Minibinder design against 2-amino-4-hydroxy-6-hydroxymethyldihydropteridine diphosphokinase

The target was 2-amino-4-hydroxy-6-hydroxymethyldihydropteridine diphosphokinase from Oceanospirillales.

Target sequence: MSRVFLGLGSNIDAHNNLRRGIDCLAQQHTLVQESPWYGSPAVGFDGPEFINLVVEIDTEQTPVALAHSLKRLEFDFGRPQHASKFSSRALDVDILMYDQQCGSWPTEFGTLTLPRDDIWRYAFVLRPLLDIYPQAVCPLRQRPLQADWPTLSEQPLQRLPAHWPEHSVQA

Starting binder sequence: MSIKKVQYKLHMILRHFPGLADEEEKDEVYEFLRKDEFTIEDYDRFIELVEELMEKNKDEKQLVKALENIKEEVKEVKAEQ

Predicted complex (target, then binder):
């Protein structure tokens, strides 16, 4: 049994797709915690808001097996087949931390690197992670994750209400 | 304007336009996104990289406009050095 933190994100039908994604994860793993959800605006162009959150799971899967399972889950939520480089993302799921492991592993879909450096680079990752793991120490950098927050607090981020009040208009 | 804000904006563009770069181009973009200290040569290469991405994606008008803004902001930060 391994303690894992996953970052989830979506920029289309996000309330529905993220809820479905979490439900799928809870069928395959033990869902331990779910963070508040956060919105971040498109910056520098007109585009949809991304919604992000973090979940903690307990799993029997190895890091590589989990990475493959998560990639299949993303695929099942679909990818646009359109030629456009602008795309909606129904579901993104990334492994942020897997126990205290540090390293890189090859997978069928590229290199899995742990811990994921998005943790100390992006507020939309760090904030929800800290909400459910406030005493976390980065196993690689050997410093509390809370210490990174002041450097990221200027990034636009909005905490969303707890009861899924999103009433999105379908295009 | 700080280079960190420009790096953040470029990352957000990558999130919304995942097809804008191939894997080798993404490697170089992430190298710049992770860089803490820029030399004048680093600014020049970063500007050049953004221009290359603009040319490769010239049929995507929204993307080209966003990248043009990135390029202009990198030039502004460089000029403040």
């Amino acid at each position: 049994m391994s303690r894992v933190f996953l970052g989830l994100g979506s920029n289309i039908d996000a309330h529905n797709n993220l809820r479905r994604g979490i439900d799928c994860l809870a069928q395959q793993h033990t869902l331990v915690q779910e963070s508040p959800w956060y919105g971040s605006p498109a910056v520098g162009f007109d585009g949809p808001e991304f919604i992000n959150l973090v979940v903690e799971i307990d799993t029997e899967q190895t890091p590589v097996a989990l990475a493959h399972s998560l990639k299949r889950l993303e695929f099942d939520f679909g990818r646009p087949q359109h030629a456009s480089k602008f795309s909606s993302r129904a579901l993104d799921v990334d492994i942020l931390m897997y126990d205290q492991q540090c390293g890189s592993w090859p997978t069928e879909f590229g290199t899995l690197t742990l811990p994921r450096d998005d943790i100390w680079r992006y507020a939309f990752v760090l904030r929800p992670l800290l909400d459910i793991y406030p005493q976390a120490v980065c196993p690689l950098r050997q410093r509390p994750l809370q210490a990174d927050w002041p450097t990221l607090s200027e990034q636009p981020l909005q905490r969303l209400p707890a009861h899924w009040p999103e009433h999105s208009v379908q295009a | 304007m700080s280079i960190k804000k420009v790096q953040y904006k470029l990352h957000m563009i990558l999130r919304h336009f995942p097809g804008l770069a191939d894997e080798e181009e993404k490697d170089e973009v992430y190298e710049f996104l992770r860089k803490d200290e820029f030399t004048i040569e680093d600014y020049d290469r970063f500007i050049e990289l953004v221009e290359e991405l603009m040319e490769k994606n010239k049929d995507e008008k929204q993307l080209v406009k966003a990248l043009e803004n990135i390029k202009e902001e990198v030039k502004e930060v460089k000029a403040e050095q």

All structures and binding changes described here were predicted by a computational model, not observed in experiments.

Lys5Glu, in the binder's first helix, probably made no difference to binding. Lys5 had only grazed the target's Glu154, and the glutamate made no lasting contact. Reversing a charge beside an acidic residue can be costly, but this position seemed too peripheral to matter. The starting sequence remained the working design.

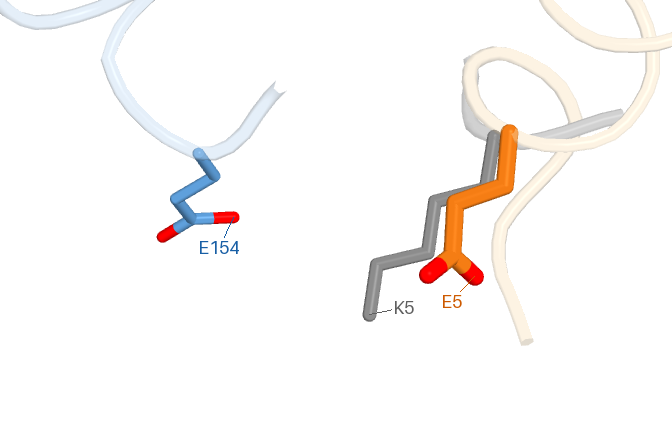
Lys5Glu near the target's Glu154, with the old side chain in gray, the new one in orange and target residues in blue. Throughout, dashed lines are the polar contacts of just the one model drawn; the discussion ignores those that don't recur across predictions.

The Lys35Ile mutant's predicted affinity stayed level with that of the working design. Neither lysine nor isoleucine at this binder loop position engaged the target, so trading a charge for a hydrophobic branch had little to act on. Lys35 was retained.

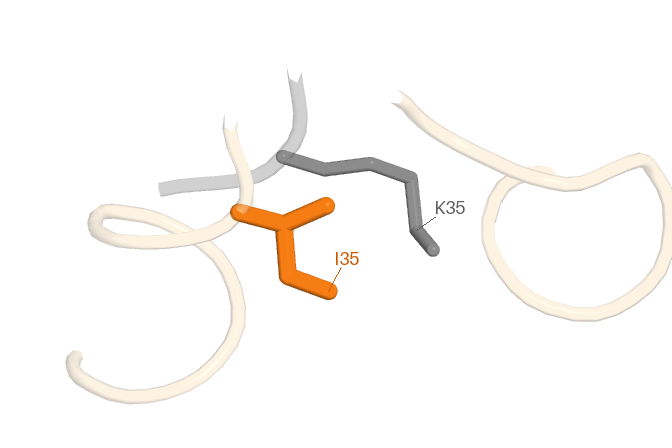
Lys35Ile, with no target residue close enough to be drawn.

What Leu33Val did to binding, according to the model, was improve it. In the binder's second helix, Leu33 had brushed the target's Arg121 and Tyr122, while the shorter valine brushed only Tyr122. No new contact explained the gain, though a smaller side chain may have let the helix settle more comfortably. This mutant became the working design.

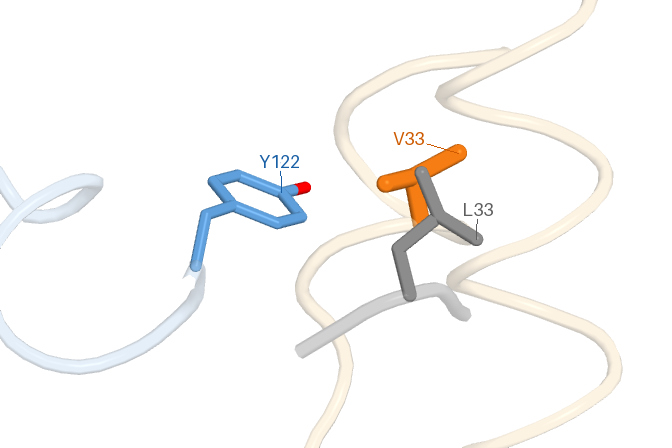
Leu33Val beside the target's Tyr122.

Predicted binding by the Pro18Gln mutant resembled that of the working design. In the loop after the binder's first helix, glutamine lay against the target's Arg89 as proline had, although the binder's His16 lost touch with the target's Ala42. The proline ring was apparently not essential, but the substitution offered no advantage and was left out.

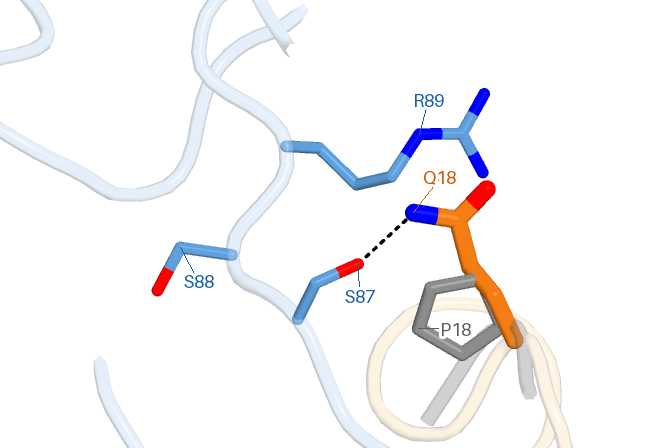
Pro18Gln with the target's Ser87, Ser88 and Arg89.

Leu20Arg, farther along that loop, probably impaired binding. Neither side chain held a contact with the target. The binder's Met12 gained contacts with the target's Val43 and Phe124, so the interface gave no clear reason for the decline. A charged group may have suited the binder's own loop less well than leucine, which was kept.

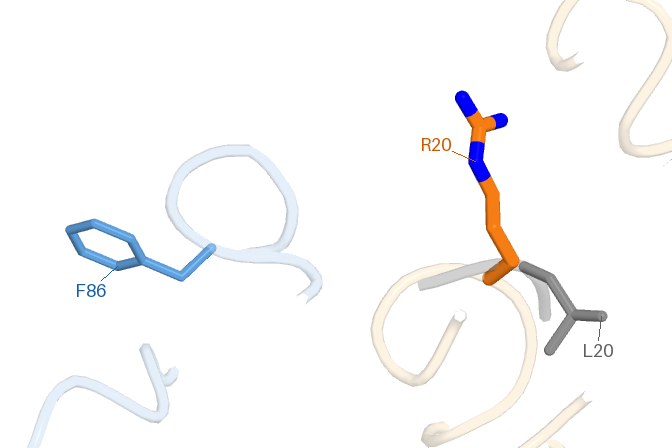
Leu20Arg near the target's Phe86.

The Pro18Leu mutant's computed affinity sank below that of the working design. Leucine made only glancing contact with the target's Arg89, where proline had rested firmly, and the binder shifted on the target. The binder's His16 lost both its contact with the target's Ala42 and its hydrogen bond to the backbone of the target's Pro48. Since glutamine had been tolerated, the trouble probably lay in how leucine fitted more than in the loss of proline. The mutant was dropped.

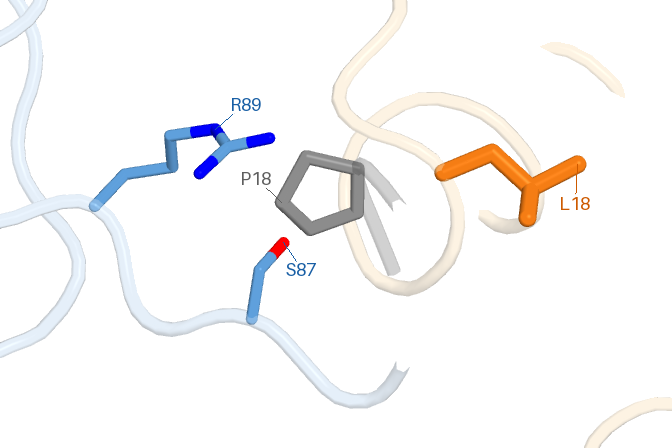
Pro18Leu with the target's Ser87 and Arg89.

The predicted effect of Tyr8His was to reduce binding sharply. From the binder's first helix, Tyr8 had lain against the target's Tyr122, Gln155 and Pro156. Histidine kept Tyr122 and Gln155 but no longer reached Pro156, and the binder's His11 lost its hydrogen bond to the target's Tyr122. The smaller, more polar ring probably filled this patch less well and gave its neighbor less support. Tyr8 stayed.

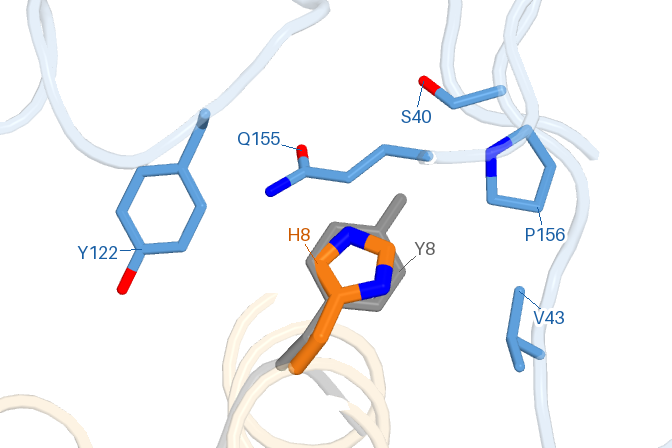
Tyr8His among the target's Ser40, Val43, Tyr122, Gln155 and Pro156.

Modelled binding by the Leu20Met mutant trailed that of the working design. Methionine, like leucine, formed no persistent contact with the target, but the binder's His11 came away from the target's Phe124. The effect was presumably indirect, and it suggested that being hydrophobic was not enough at this loop position. The substitution was not kept.

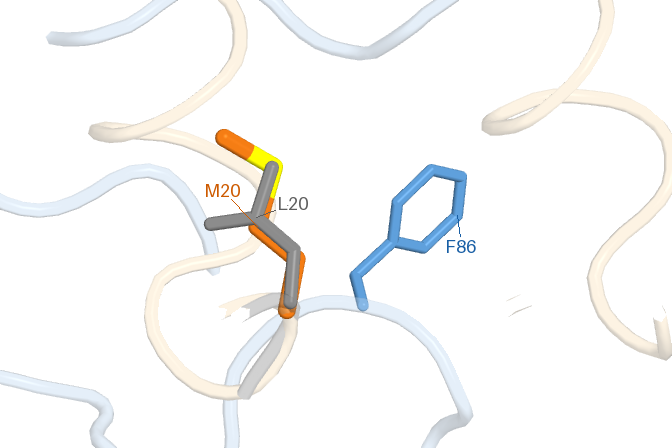
Leu20Met near the target's Phe86.

Ala66Met, in the binder's fourth helix, probably weakened binding. Alanine had sat just within reach of the target's Gly44 and Phe45. Methionine pressed against Phe45, but the binder's Gln62 lost its hydrogen bond to the backbone of the target's Asp46. The extra bulk may have held the helix away from this target loop, costing more than the hydrophobic contact returned. Ala66 was retained.

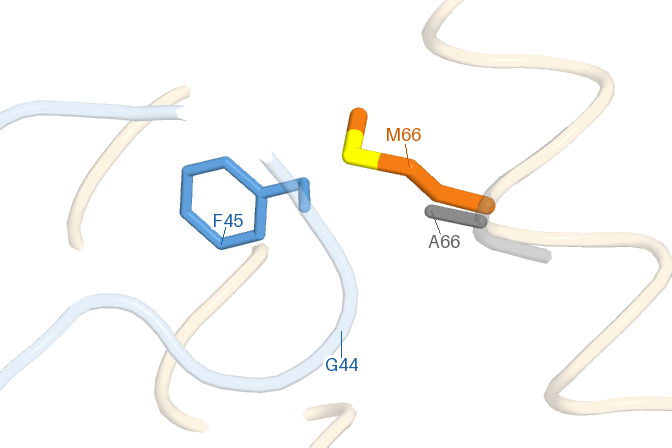
Ala66Met beside the target's Gly44 and Phe45.

The Gly19Lys mutant's affinity was predicted to stay level with that of the working design. Neither residue had a stable contact with the target, and the binder's loop appeared to accept a long, charged side chain in place of glycine. The working design was unchanged.

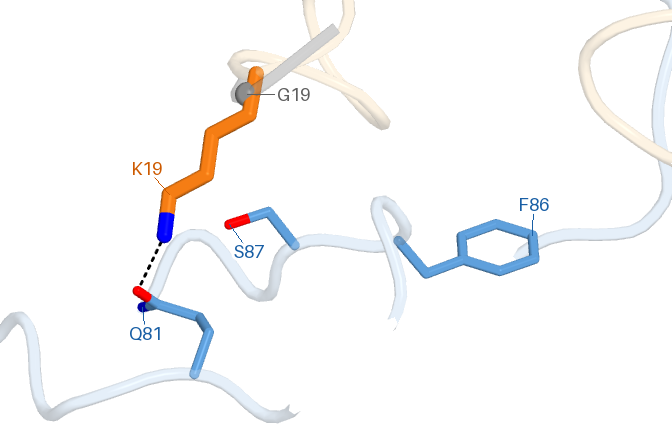
Gly19Lys near the target's Gln81, Phe86 and Ser87.

What Ala66Val did to predicted binding was reduce it. Valine, like methionine, turned alanine's light touch into firm contact with the target's Phe45. The binder's Arg15 gained a hydrogen bond involving backbone with the target's Arg89, and the binder's Gln62 reached the target's Phe86. However, the binder's His11 and His16 parted from the target's Phe124 and Ala42, respectively. Both larger residues had fared worse, suggesting little spare room here, and alanine stayed.

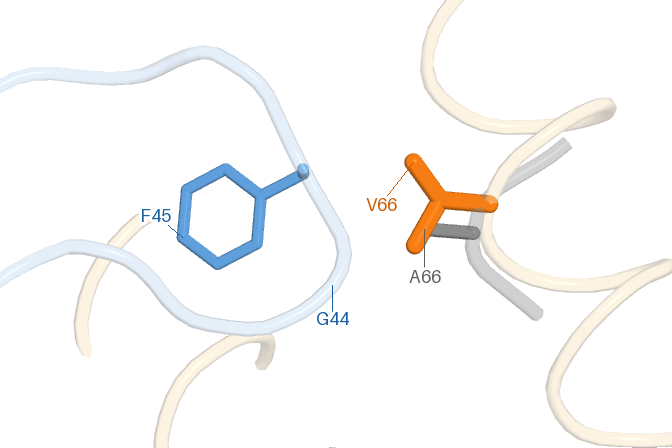
Ala66Val beside the target's Gly44 and Phe45.

Computed binding by the Leu20Phe mutant surpassed that of the working design. Phenylalanine made no sustained contact with the target either, but the interface rearranged. The binder's Met12 gained the target's Val43 and Phe124, and the binder's Arg15 formed a hydrogen bond to the target's Ser40. Meanwhile the binder's Tyr8, Ile13 and His16 lost contact with the target's Pro156, Phe45 and Ala42, respectively.

The Met12 contacts were unlikely to be the whole explanation, because Leu20Arg had gained them too. A rigid aromatic ring may have braced the binder's loop in a way that leucine, methionine and arginine could not. Phe20 joined Val33 in the working design.

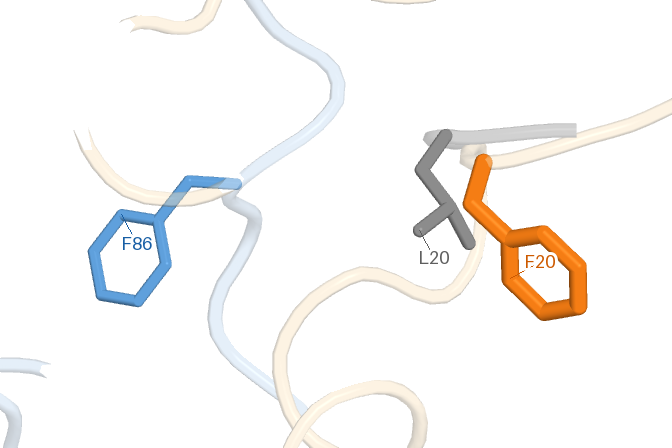
Leu20Phe near the target's Phe86.

Phe17Trp probably left binding unchanged. In the binder's loop, tryptophan lay against the target's Phe45 and Phe86 just as phenylalanine had, so this aromatic cluster seemed able to take a larger ring. Elsewhere, the binder's Arg34 lost its close packing with the target's Asp117, at no evident net cost. Phe17 was kept.

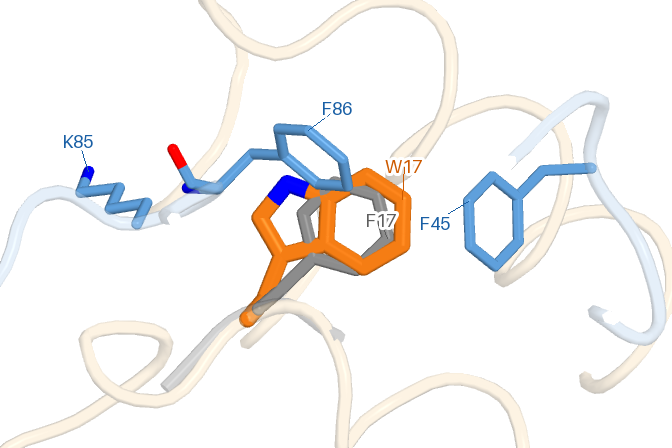
Phe17Trp with the target's Phe45, Lys85 and Phe86.

The Ile13Tyr mutant's predicted affinity sank far below that of the working design. Ile13, in the binder's first helix, had only skimmed the target's Val43 and Phe45. Tyrosine made fuller contact with Phe45, but along the same helix Lys9 lost the target's Val43, His11 lost the target's Phe124, and His16 lost a hydrogen bond to the target's Asn11. The large ring probably acted as a wedge that unseated the helix. The mutant was discarded.

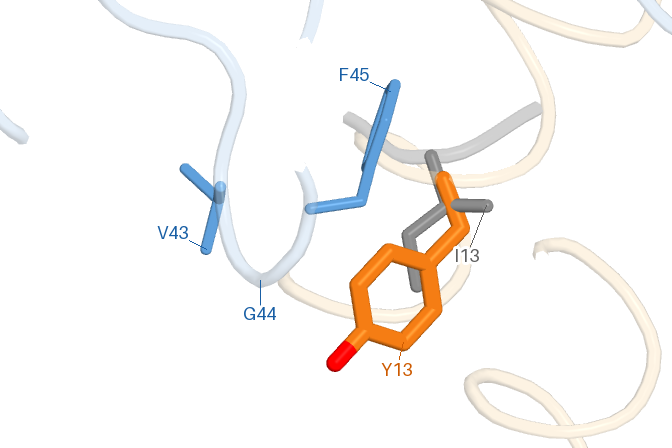
Ile13Tyr beside the target's Val43, Gly44 and Phe45.

The modelled effect of Pro18Asn was to reduce binding greatly. Where proline had rested on the target's Arg89, asparagine hydrogen-bonded to it and formed a backbone-to-backbone bond with the target's Lys85. The binder's His16 made a similar backbone bond with the target's Ser87, while the binder's Ile13 and Glu60 gained the target's Phe45 and Lys85, respectively. In exchange, the binder's Met12 left the target's Val43, and His16 no longer lay against the target's Asn11.

These contacts did not readily explain so large a drop. Proline and glutamine had both nestled against Arg89, whereas leucine and asparagine had not, so that packing may have mattered more than added hydrogen bonds. Pro18 stayed.

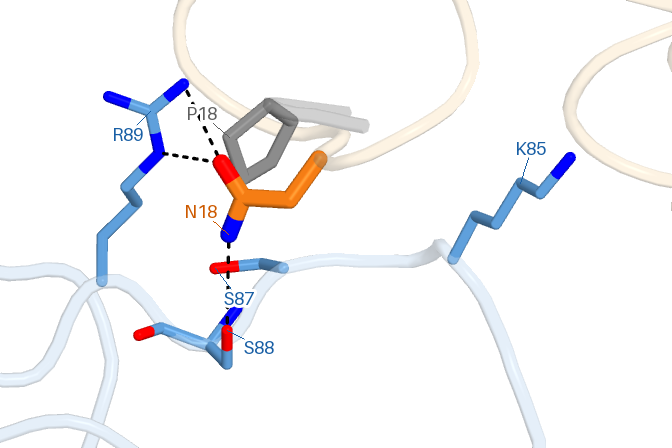
Pro18Asn with the target's Lys85, Ser87, Ser88 and Arg89.

Predicted binding by the Lys9Met mutant trailed that of the working design by a wide margin. Both side chains reached the target's Val43 from the binder's first helix, but the neighboring contacts changed. The binder's Tyr8 gained Val43, Met12 traded Val43 for the target's Phe45, and Ile13 also gained Phe45. The binder's Arg15 lost its hydrogen bond to the target's Ser40. Lysine's hydrocarbon stem already supplied a nonpolar contact, and its charged tip may have helped keep the helix in position. Lys9 was retained.

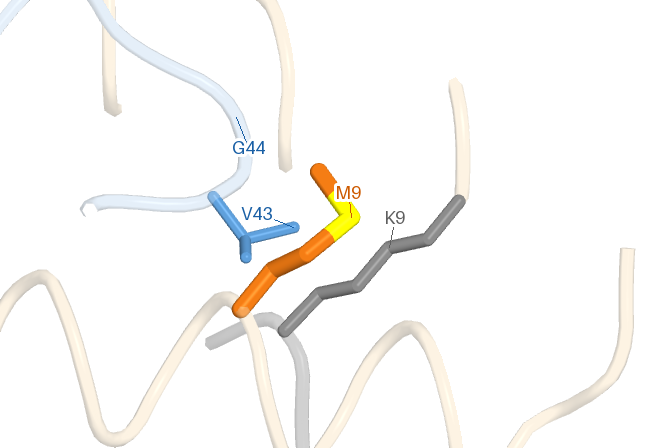
Lys9Met beside the target's Val43 and Gly44.

Gly19Pro probably impaired binding. In the working design, glycine lightly touched the target's Lys85, and proline did not maintain this. The binder's Tyr8 and Ile13 gained the target's Val43 and Phe45, respectively. However, the binder's His11 lost its hydrogen bond to the target's Tyr122, and the binder's Met12 lost the target's Val43 and Phe124. Lysine had been tolerated here earlier, so proline's restricted backbone was a likelier cause than the mere presence of a side chain. Gly19 stayed.

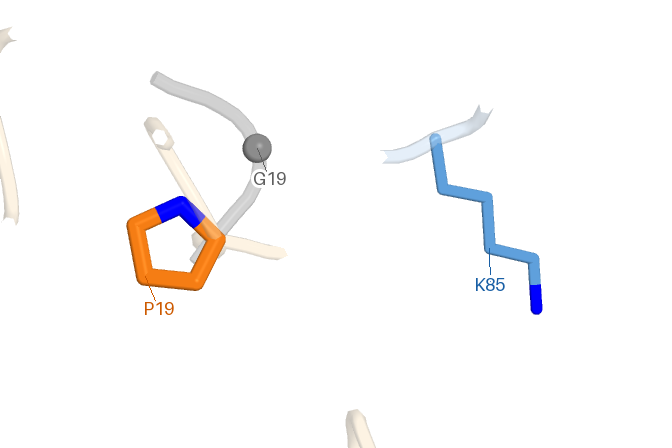
Gly19Pro near the target's Lys85.

The Phe17Met mutant's expected affinity fell below that of the working design. Methionine still reached the target's Phe45 and Phe86, and the binder's Tyr8 regained the target's Pro156. The binder's His11 lost the target's Phe124, and the binder's Arg34 loosened from the target's Asp117, as it had with Phe17Trp. Because tryptophan had been tolerated, a flat aromatic ring probably suited the target's phenylalanines better than a flexible chain did. The substitution was not adopted.

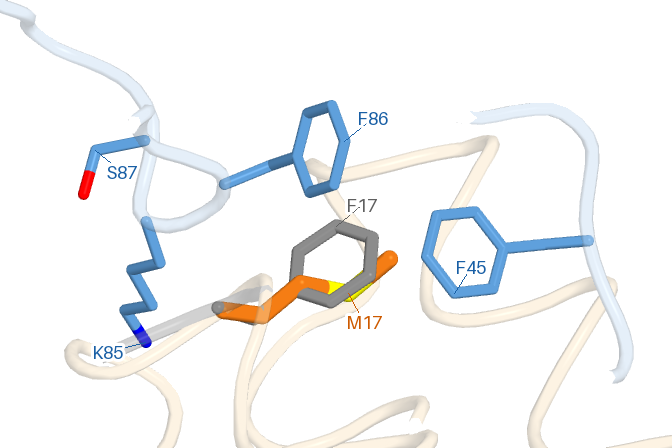
Phe17Met with the target's Phe45, Lys85, Phe86 and Ser87.

The best design overall carried Leu20Phe and Leu33Val. It was predicted to bind far better than the starting design, and its interface was modelled with confidence.

Final binder sequence: MSIKKVQYKLHMILRHFPGFADEEEKDEVYEFVRKDEFTIEDYDRFIELVEELMEKNKDEKQLVKALENIKEEVKEVKAEQ

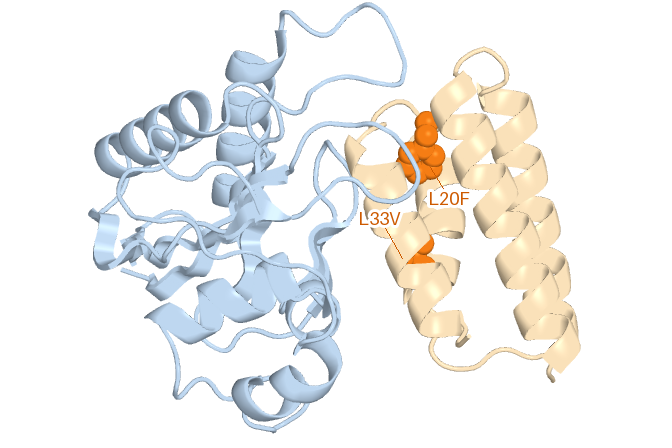
The final complex, with the target in pale blue, the binder in pale orange and the Leu20Phe and Leu33Val side chains as orange spheres.

The predictions favored an interface carried by the binder's first helix and the loop after it. They preferred tyrosine to histidine at position 8, against the target's Tyr122 and Gln155, and lysine to methionine at 9, against the target's Val43. Position 17 called for an aromatic ring against the target's Phe45 and Phe86, and position 18 for proline or glutamine resting on the target's Arg89.

Other binder residues contributed in the final model but were never varied. His11 hydrogen-bonded to the target's Tyr122, Met12 covered the target's Val43 and Phe124, and Arg15 bonded to the target's Ser40. His16 bonded to the target's Asn11 and sat among its Phe45, Pro48, Phe50 and Phe86. Arg34 and Asp36 formed salt bridges with the target's Asp117 and Arg121, respectively, although Arg34 also lay near the like charges of the target's Arg116 and Arg121. Asn57 and Gln62 hydrogen-bonded to the target's Lys85 and Asp46 backbone, respectively.

Just outside the interface, the predictions favored phenylalanine at binder position 20 and valine at 33, both apparently acting indirectly. They disfavored extra bulk toward the target's Phe45 from positions 13 and 66, leucine or asparagine at 18, proline at 19, and arginine or methionine at 20. A new local contact was generally not favored when it came at the expense of the first helix's existing hold on the target.